The target was an HxlR family transcriptional regulator from the Terrabacteria group.

Target sequence: MQQGDFFDPSCPTRVVLDRIGDKWSVLVVLSLHRGPRRFTELRDMIGGVTPKVLTQTLRAMERDGLLTRKVFAEVPPRVEYTLTELGQSLQEPLQAVTDWAEHNVNAVMSARDLHDTRATA

Starting binder sequence: MEELKKEAYKLAKEIRKRDPDDFIFSLVAFRGIEIAMDPDSTEEELKREIKKLKDIKKYIERKEAAKAQ

Here is the predicted structure of the unmutated complex.
Amino acid sequence: MQQGDFFDPSCPTRVVLDRIGDKWSVLVVLSLHRGPRRFTELRDMIGGVTPKVLTQTLRAMERDGLLTRKVFAEVPPRVEYTLTELGQSLQEPLQAVTDWAEHNVNAVMSARDLHDTRATA
Amino acid sequence: MEELKKEAYKLAKEIRKRDPDDFIFSLVAFRGIEIAMDPDSTEEELKREIKKLKDIKKYIERKEAAKAQ
């Protein structure tokens, strides 16, 4: 399958890679794997994200059609986020990348240690 | 069994808190959270994941100590 030029910032393939290369978007997709989640549940699962960054990420993903935001008229209102069919289609590739990370993280750390001992000063 | 799940979850959250910008560590830590939350996880899977999480935590601690110098 031939995609556009990765080095062209306007290429449609580059736009998609910018989204799945954004760690917050990736973690949101993975967090929504098992069904709808509330904002606080997403924040707790993801960890290390500020409410501002998570809000910005969710808005961008909603604009891209990857998830929907649903408001339930309760007191107080309950808000849930759910992957769309398009967003769910990202699970398989992201799980594969996660599998790679799981299998190779120790090798990555070893490589970083070797690089750092070369006295890059 | 529940103690292993608590340990995996705690380690994963600590990694996310201490080095949230490392994408590879983030994926491994999140897999640790998923395994800890999954009722079907085996003891062997939990022990294997905990070892990886501990290795990452030790790596982060070494790098933090080096920066403090």

All structures and effects described here were computed, and none was confirmed by experiment.

The first step combined R16→L in the binder's first helix with D38→Q in a loop. R16 had hydrogen-bonded to the backbone of target I46 and G47, while D38 only grazed target R34. When introduced together, the edits had no predicted effect on binding, and the starting design remained the baseline. L16 lay against target G47, and Q38 stayed at the margin. Nonpolar contact may have made up for the lost hydrogen bonds.

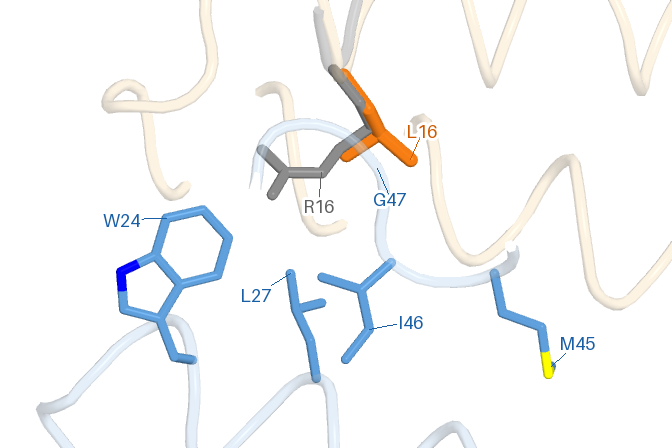
R16→L near target I46 and G47, with the old side chain in gray, the new one in orange and target residues in blue. Each close-up shows one of several predicted models, with close polar atoms joined by dashes; the description keeps to bonds found in a majority of the models.

Step 2 paired R16→K with F23→R, replacing a ring in the second helix that had rested on target K23 and V26. Under these edits, the modelled interface became neither stronger nor weaker. K16 hydrogen-bonded to the backbone of target M45 and I46. R23 left V26 but kept contact with K23 and bonded to the backbone of target G21, which perhaps compensated.

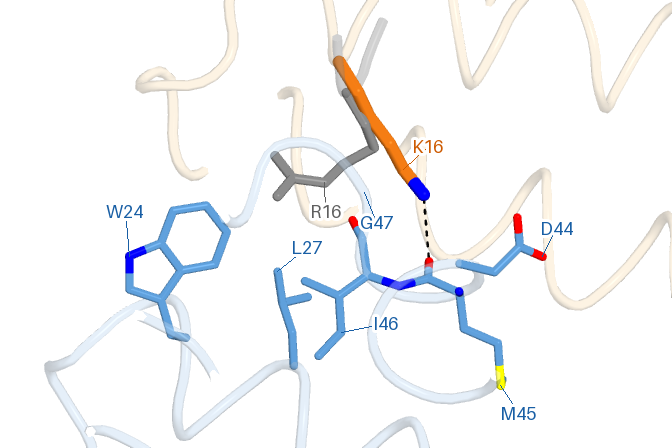
R16→K beside target M45, I46 and G47.

R62→K, in step 3, altered a third-helix residue that formed a salt bridge with target D113. Predicted binding held. Lysine made the same bridge, suggesting that either positive side chain could serve.

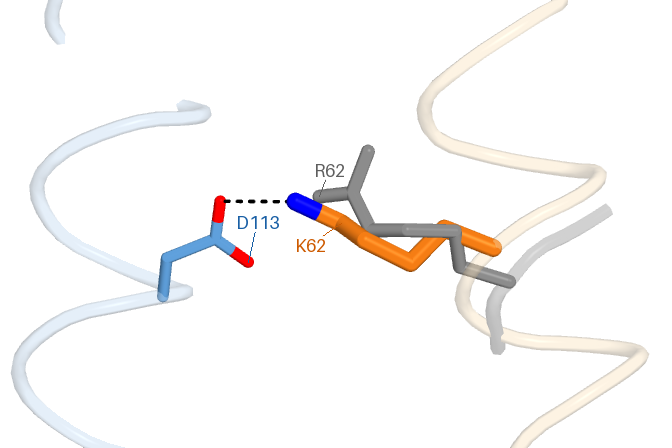
R62→K and target D113.

Step 4 took R16→K alone, again replacing the arginine bonded to the backbone of target I46 and G47. The computed outcome, with the baseline as the point of comparison, was a wash. K16 kept the hydrogen bond to I46 and lay against both residues, apparently an even exchange between long, positive donors.

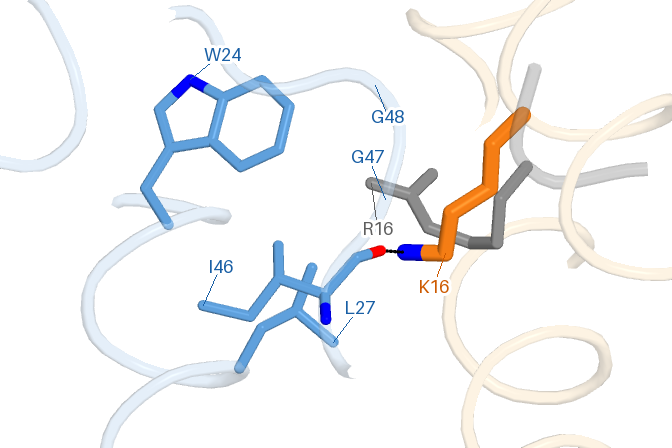
R16→K with target I46, G47 and G48.

Step 5 joined P20→E to E49→M. The backbone of loop residue P20 had hydrogen-bonded to target K23, and E49, in the third helix, sat near the like charge of target E102. Introducing the pair left predicted binding unchanged. E20 preserved the backbone bond and M49 settled against E102, whose salt bridge passed from binder K52 to binder R31. Any relief from repulsion may have been absorbed in this reshuffling.

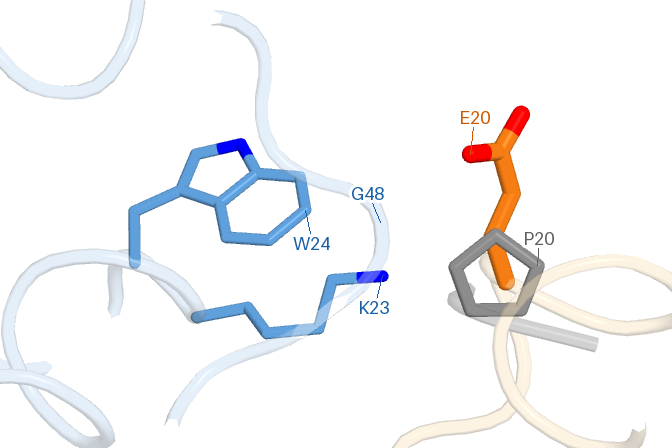
P20→E near target K23, W24 and G48.

In step 6, E49→H replaced the same acid beside target E102, with no accompanying edit. The interface was expected to be about as strong as before. H49 touched E102 and hydrogen-bonded to it, and the salt bridge again moved from binder K52 to R31. The like-charge pairing thus seemed to have cost little.

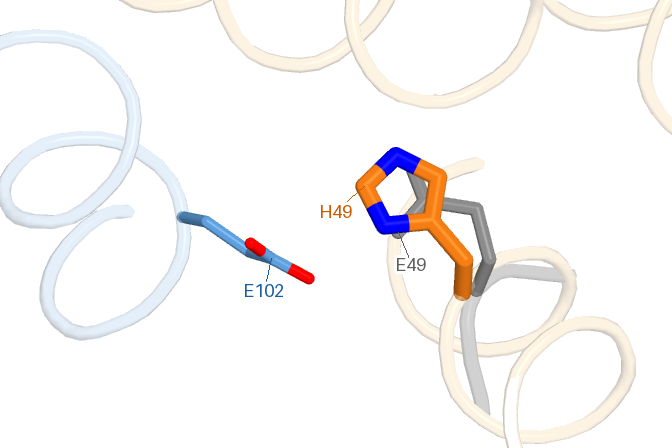
E49→H and target E102.

Step 7 made Y59→L in the third helix, where the tyrosine had lain across target M109, R112 and D113. Predicted binding worsened greatly, and the edit was discarded. L59 touched target N106 instead of those residues, and contacts changed as far away as binder R16. A short, branched side chain probably could not cover the surface spanned by the flat ring, allowing the binder to shift.

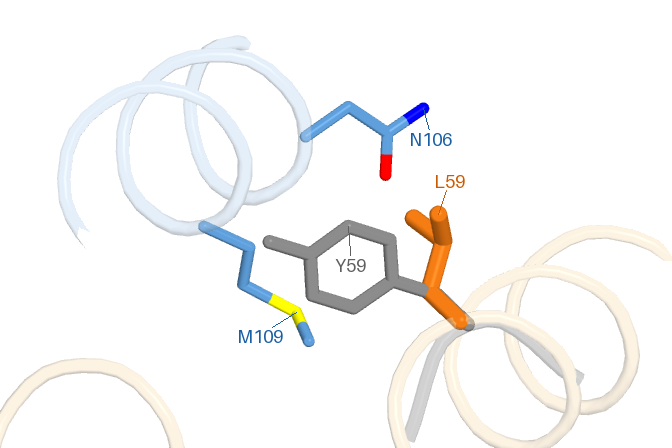
Y59→L near target N106 and M109, with the old binder superimposed on the new pose.

D38→K, in step 8, reversed the charge of the loop residue that grazed target R34. Against the baseline, the predicted result was neither gain nor loss. K38 lay against R34 despite their like charges. At the edge of the interface, flexible side chains and surrounding water may have softened the repulsion.

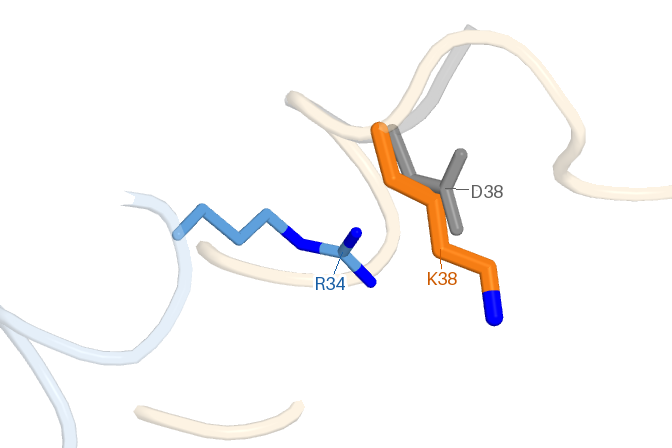
D38→K and target R34.

Step 9 introduced F30→Q in the second helix, whose phenylalanine had contacted target L27, L30, S31 and M45. In this binder, the edit had no appreciable effect on modelled binding. Of those partners, Q30 retained only target L30. The ring's broad contact had apparently contributed less than its extent suggested.

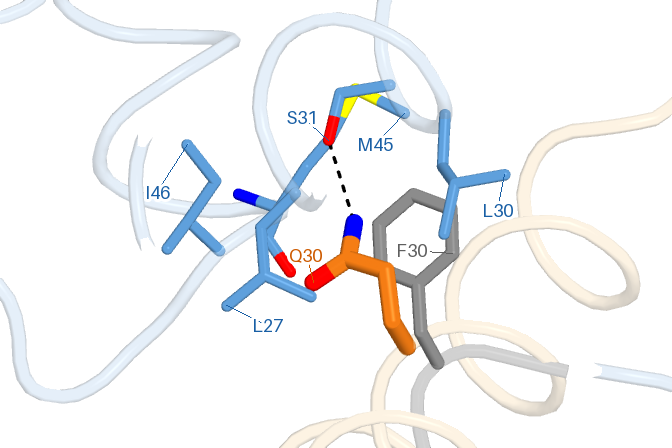
F30→Q among target L27, L30, S31 and M45.

In step 10, K63→Q removed the charge from a third-helix lysine that formed salt bridges with target D113 and D116. Under this edit, the computed interface kept its strength. Q63 scarcely reached either acid. Exposed salt bridges often yield little because water competes for both partners, and that may have applied here.

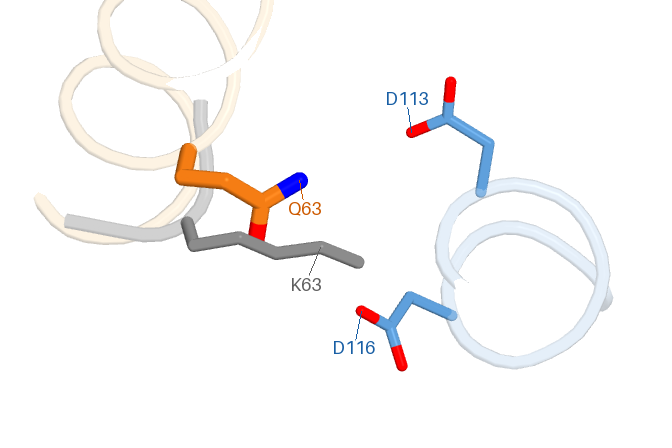
K63→Q opposite target D113 and D116.

Step 11 returned to the ring lying on target L27, L30, S31 and M45, with F30→V. Binding was predicted to hold. V30 reached only target L30, but binder S26 now met target L27 and binder I33 met target M45. These neighbours plausibly took over some of the surface the ring had vacated.

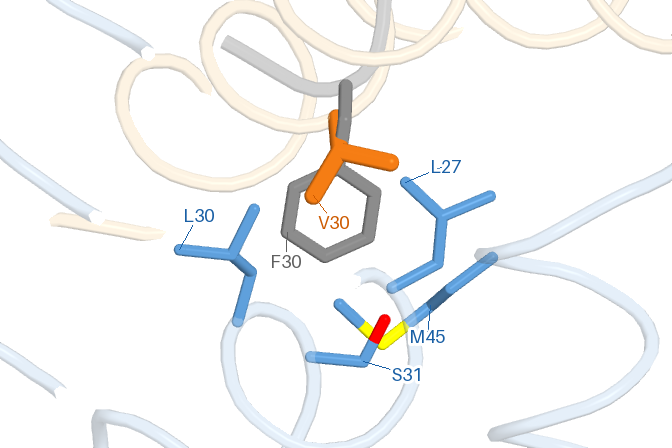
F30→V with target L27, L30, S31 and M45.

Step 12 combined F25→W and K63→W. F25, in the second helix, had rested on target V105 and M109, and K63 had paired with target D113 and D116. The predicted outcome was a large loss, and neither edit was kept. W25 extended to target R112, while W63 lay on D116 without the salt bridges. Binder I24 lost target V105, and binder D55 lost its hydrogen bond to target N106. The added bulk may have unseated the helices, although the two edits could not be judged separately.

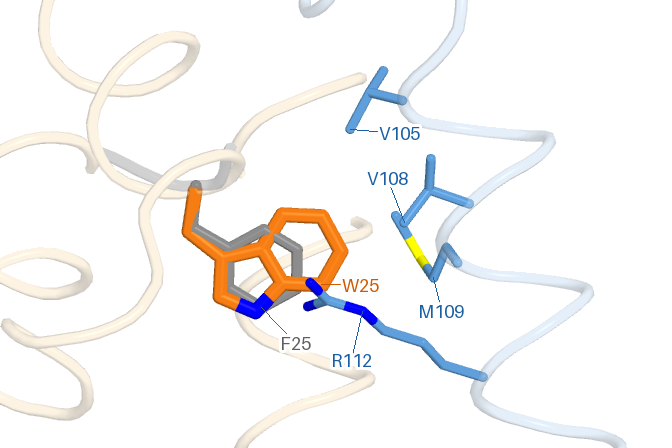
F25→W beside target V105, V108, M109 and R112.

In step 13, R16→Q replaced the arginine bonded to the backbone of target I46 and G47. When introduced into this binder, the edit improved predicted binding, and the design became the new baseline. Q16 hydrogen-bonded to the backbone of target M45 and I46 and lay against G47, although binder D21 lost its salt bridge to target K23. Lysine had made similar contacts without benefit, so the advantage probably came from offering hydrogen bonds on a shorter, uncharged side chain where a target helix ended.

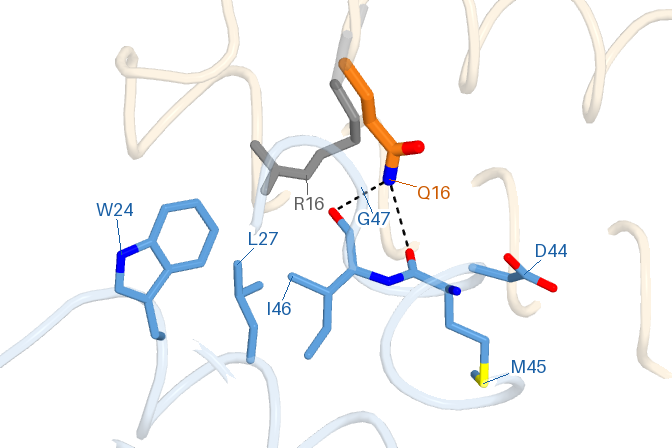
R16→Q alongside target M45, I46 and G47.

Step 14 added D21→Y and K63→Y to the Q16 design. Loop residue D21 now only brushed target K23, while K63 still bridged to target D113 and D116. Under these edits, the modelled interface became weaker, and both were dropped. Y21 merely skimmed target K23 and W24, and Y63 found no stable partner. Since glutamine had been tolerated at 63, lost charge alone seemed an incomplete explanation, and either ring could have been responsible.

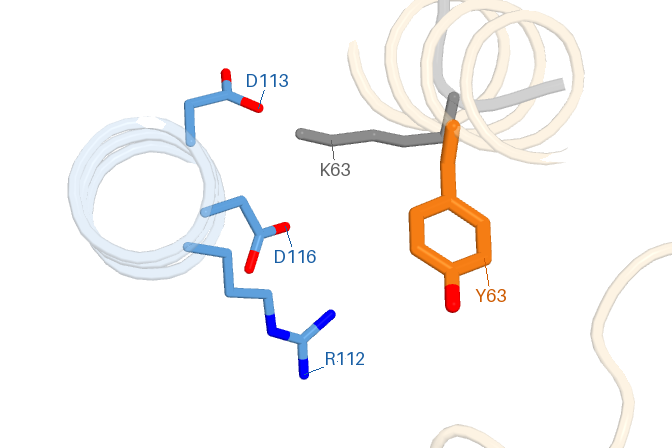
K63→Y near target R112, D113 and D116.

Y59→F, in step 15, removed the hydroxyl from the ring covering target M109, R112 and D113. Computed binding stayed level, and the baseline kept its tyrosine. F59 preserved all those contacts. Together with the leucine result, this suggested that the aromatic ring mattered and the hydroxyl was dispensable.

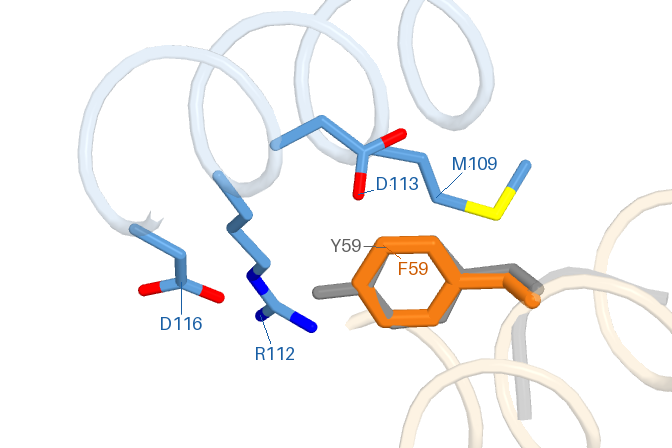
Y59→F against target M109, R112 and D113.

Step 16 paired E34→V with K63→L. E34, in the second helix, had lightly touched target L30, H33 and R34, and K63 had its salt bridges to target D113 and D116. Relative to the baseline, the predicted outcome was a loss. Neither new residue made lasting contact with the target. Nonpolar groups may have been poorly suited to these charged margins, though neither edit was tested alone.

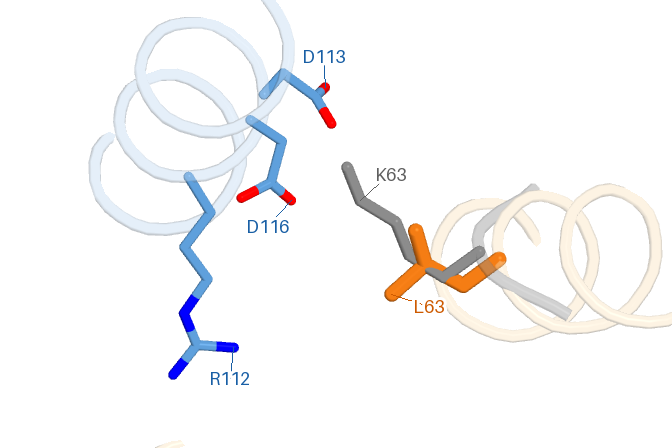
K63→L with target R112, D113 and D116.

Step 17 brought together S26→Y and I56→V. S26, in the second helix, had been in faint contact with target K23 and L27, while I56, in the third, rested on target V105 and M109. Introducing both impaired predicted binding, so the baseline stood. Y26 spread over target K23, L27, I46 and G47 and hydrogen-bonded to the G47 backbone, and V56 kept the isoleucine's partners. However, binder Q16 switched its bond from target I46 to G47, and binder D55 lost its bond to target N106. Crowding by the tyrosine, looser packing by the valine, or both may have outweighed the added contact.

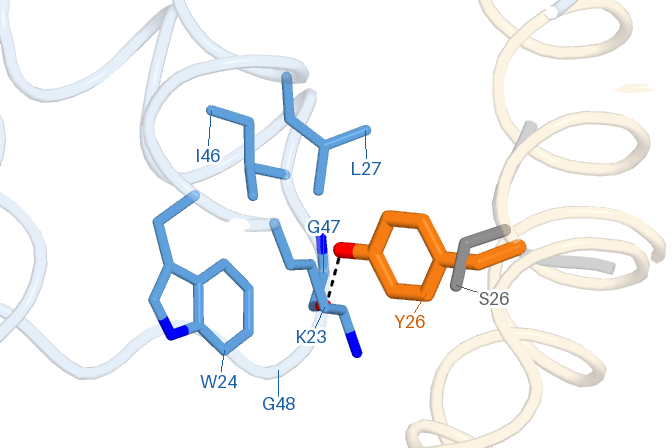
S26→Y among target K23, L27, I46 and G47.

Step 18 combined M1→S with F30→L. The terminal methionine had no persistent target contact, whereas F30 touched target L27, L30, S31 and M45. Under these edits, the interface was predicted to become stronger, and both entered the baseline. S1 remained clear of the target. Binder L30 gave up target S31 but kept the nonpolar partners, and binder S26 closed against target L27. Leucine may have fitted this patch more comfortably than the ring while covering more than valine or glutamine. That made it the likelier source of the gain, although it was not isolated from M1→S.

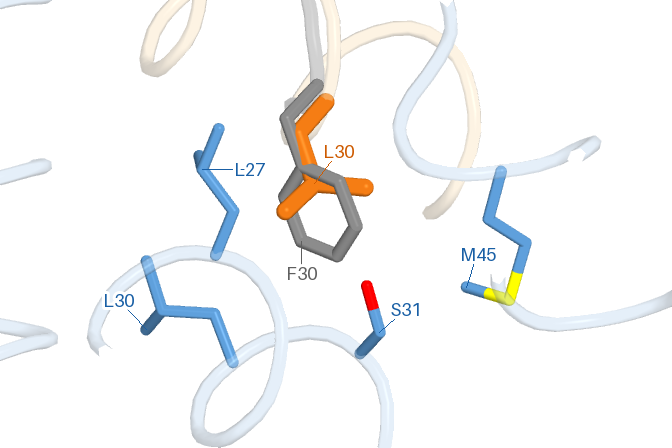
F30→L facing target L27, L30, S31 and M45.

In step 19, Q16→L replaced the amide that bonded to the backbone of target M45 and I46 and lay on G47. Predicted binding worsened, and glutamine was retained. L16 contacted target I46 and G47, but its side chain could form no hydrogen bonds. This agreed with step 1, where a leucine design had only matched the arginine one, and suggested that packing could not replace the amide's bonds.

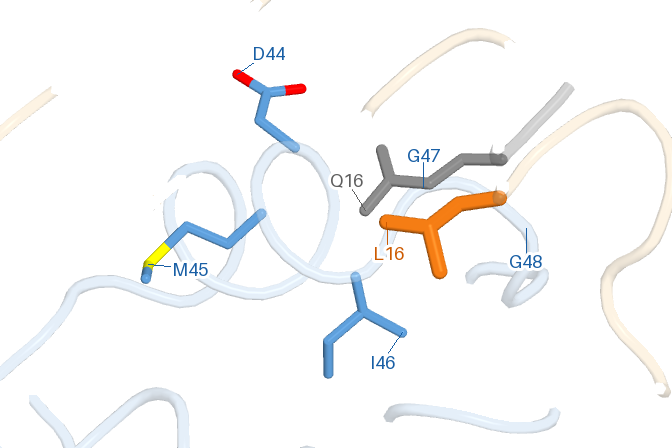
Q16→L beside target M45, I46 and G47.

The best design overall carried M1→S, R16→Q and F30→L. Its predicted binding was far better than that of the starting binder, and its interface was modelled with confidence.

Final binder sequence: SEELKKEAYKLAKEIQKRDPDDFIFSLVALRGIEIAMDPDSTEEELKREIKKLKDIKKYIERKEAAKAQ

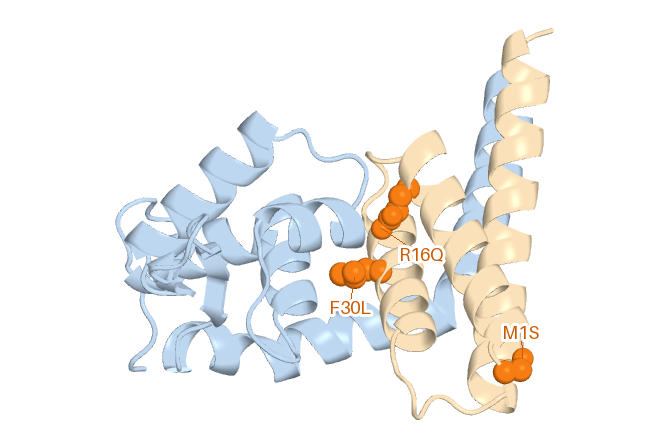
The whole final complex, with the target in pale blue, the binder in pale orange and side chains that differ from the start as orange spheres.

For this target, the predictions favored a neutral hydrogen-bonding side chain at binder position 16, with glutamine meeting the backbone of target M45 and I46. At binder position 30, the best design placed leucine against target L27, L30 and M45. At binder position 59, an aromatic ring over target M109, R112 and D113 appeared important, with tyrosine and phenylalanine serving equally and leucine faring far worse.

The modelled core also rested on binder I24, F25, L27, V28 and I56, which covered the target surface from T98 to M109. Binder R31 and K52 paired with target D99 and E102, D22 with target R112, and D55 with target N106. Most of these were never edited, so their importance was inferred from the structures. Binder positions 38 and 49 tolerated varied chemistry, 62 accepted either positive residue, and 63 accepted lysine or glutamine.

The predictions argued against losing the ring at binder position 59 or the amide at 16. More tentatively, because the evidence came from paired edits, they disfavored larger rings at 25 and 26, a smaller side chain at 56, and aromatic or nonpolar replacements at the polar positions 21, 34 and 63. Additional contact alone did not reliably improve predicted binding, and the favored side chains were those whose size and polarity appeared to match the surface opposite.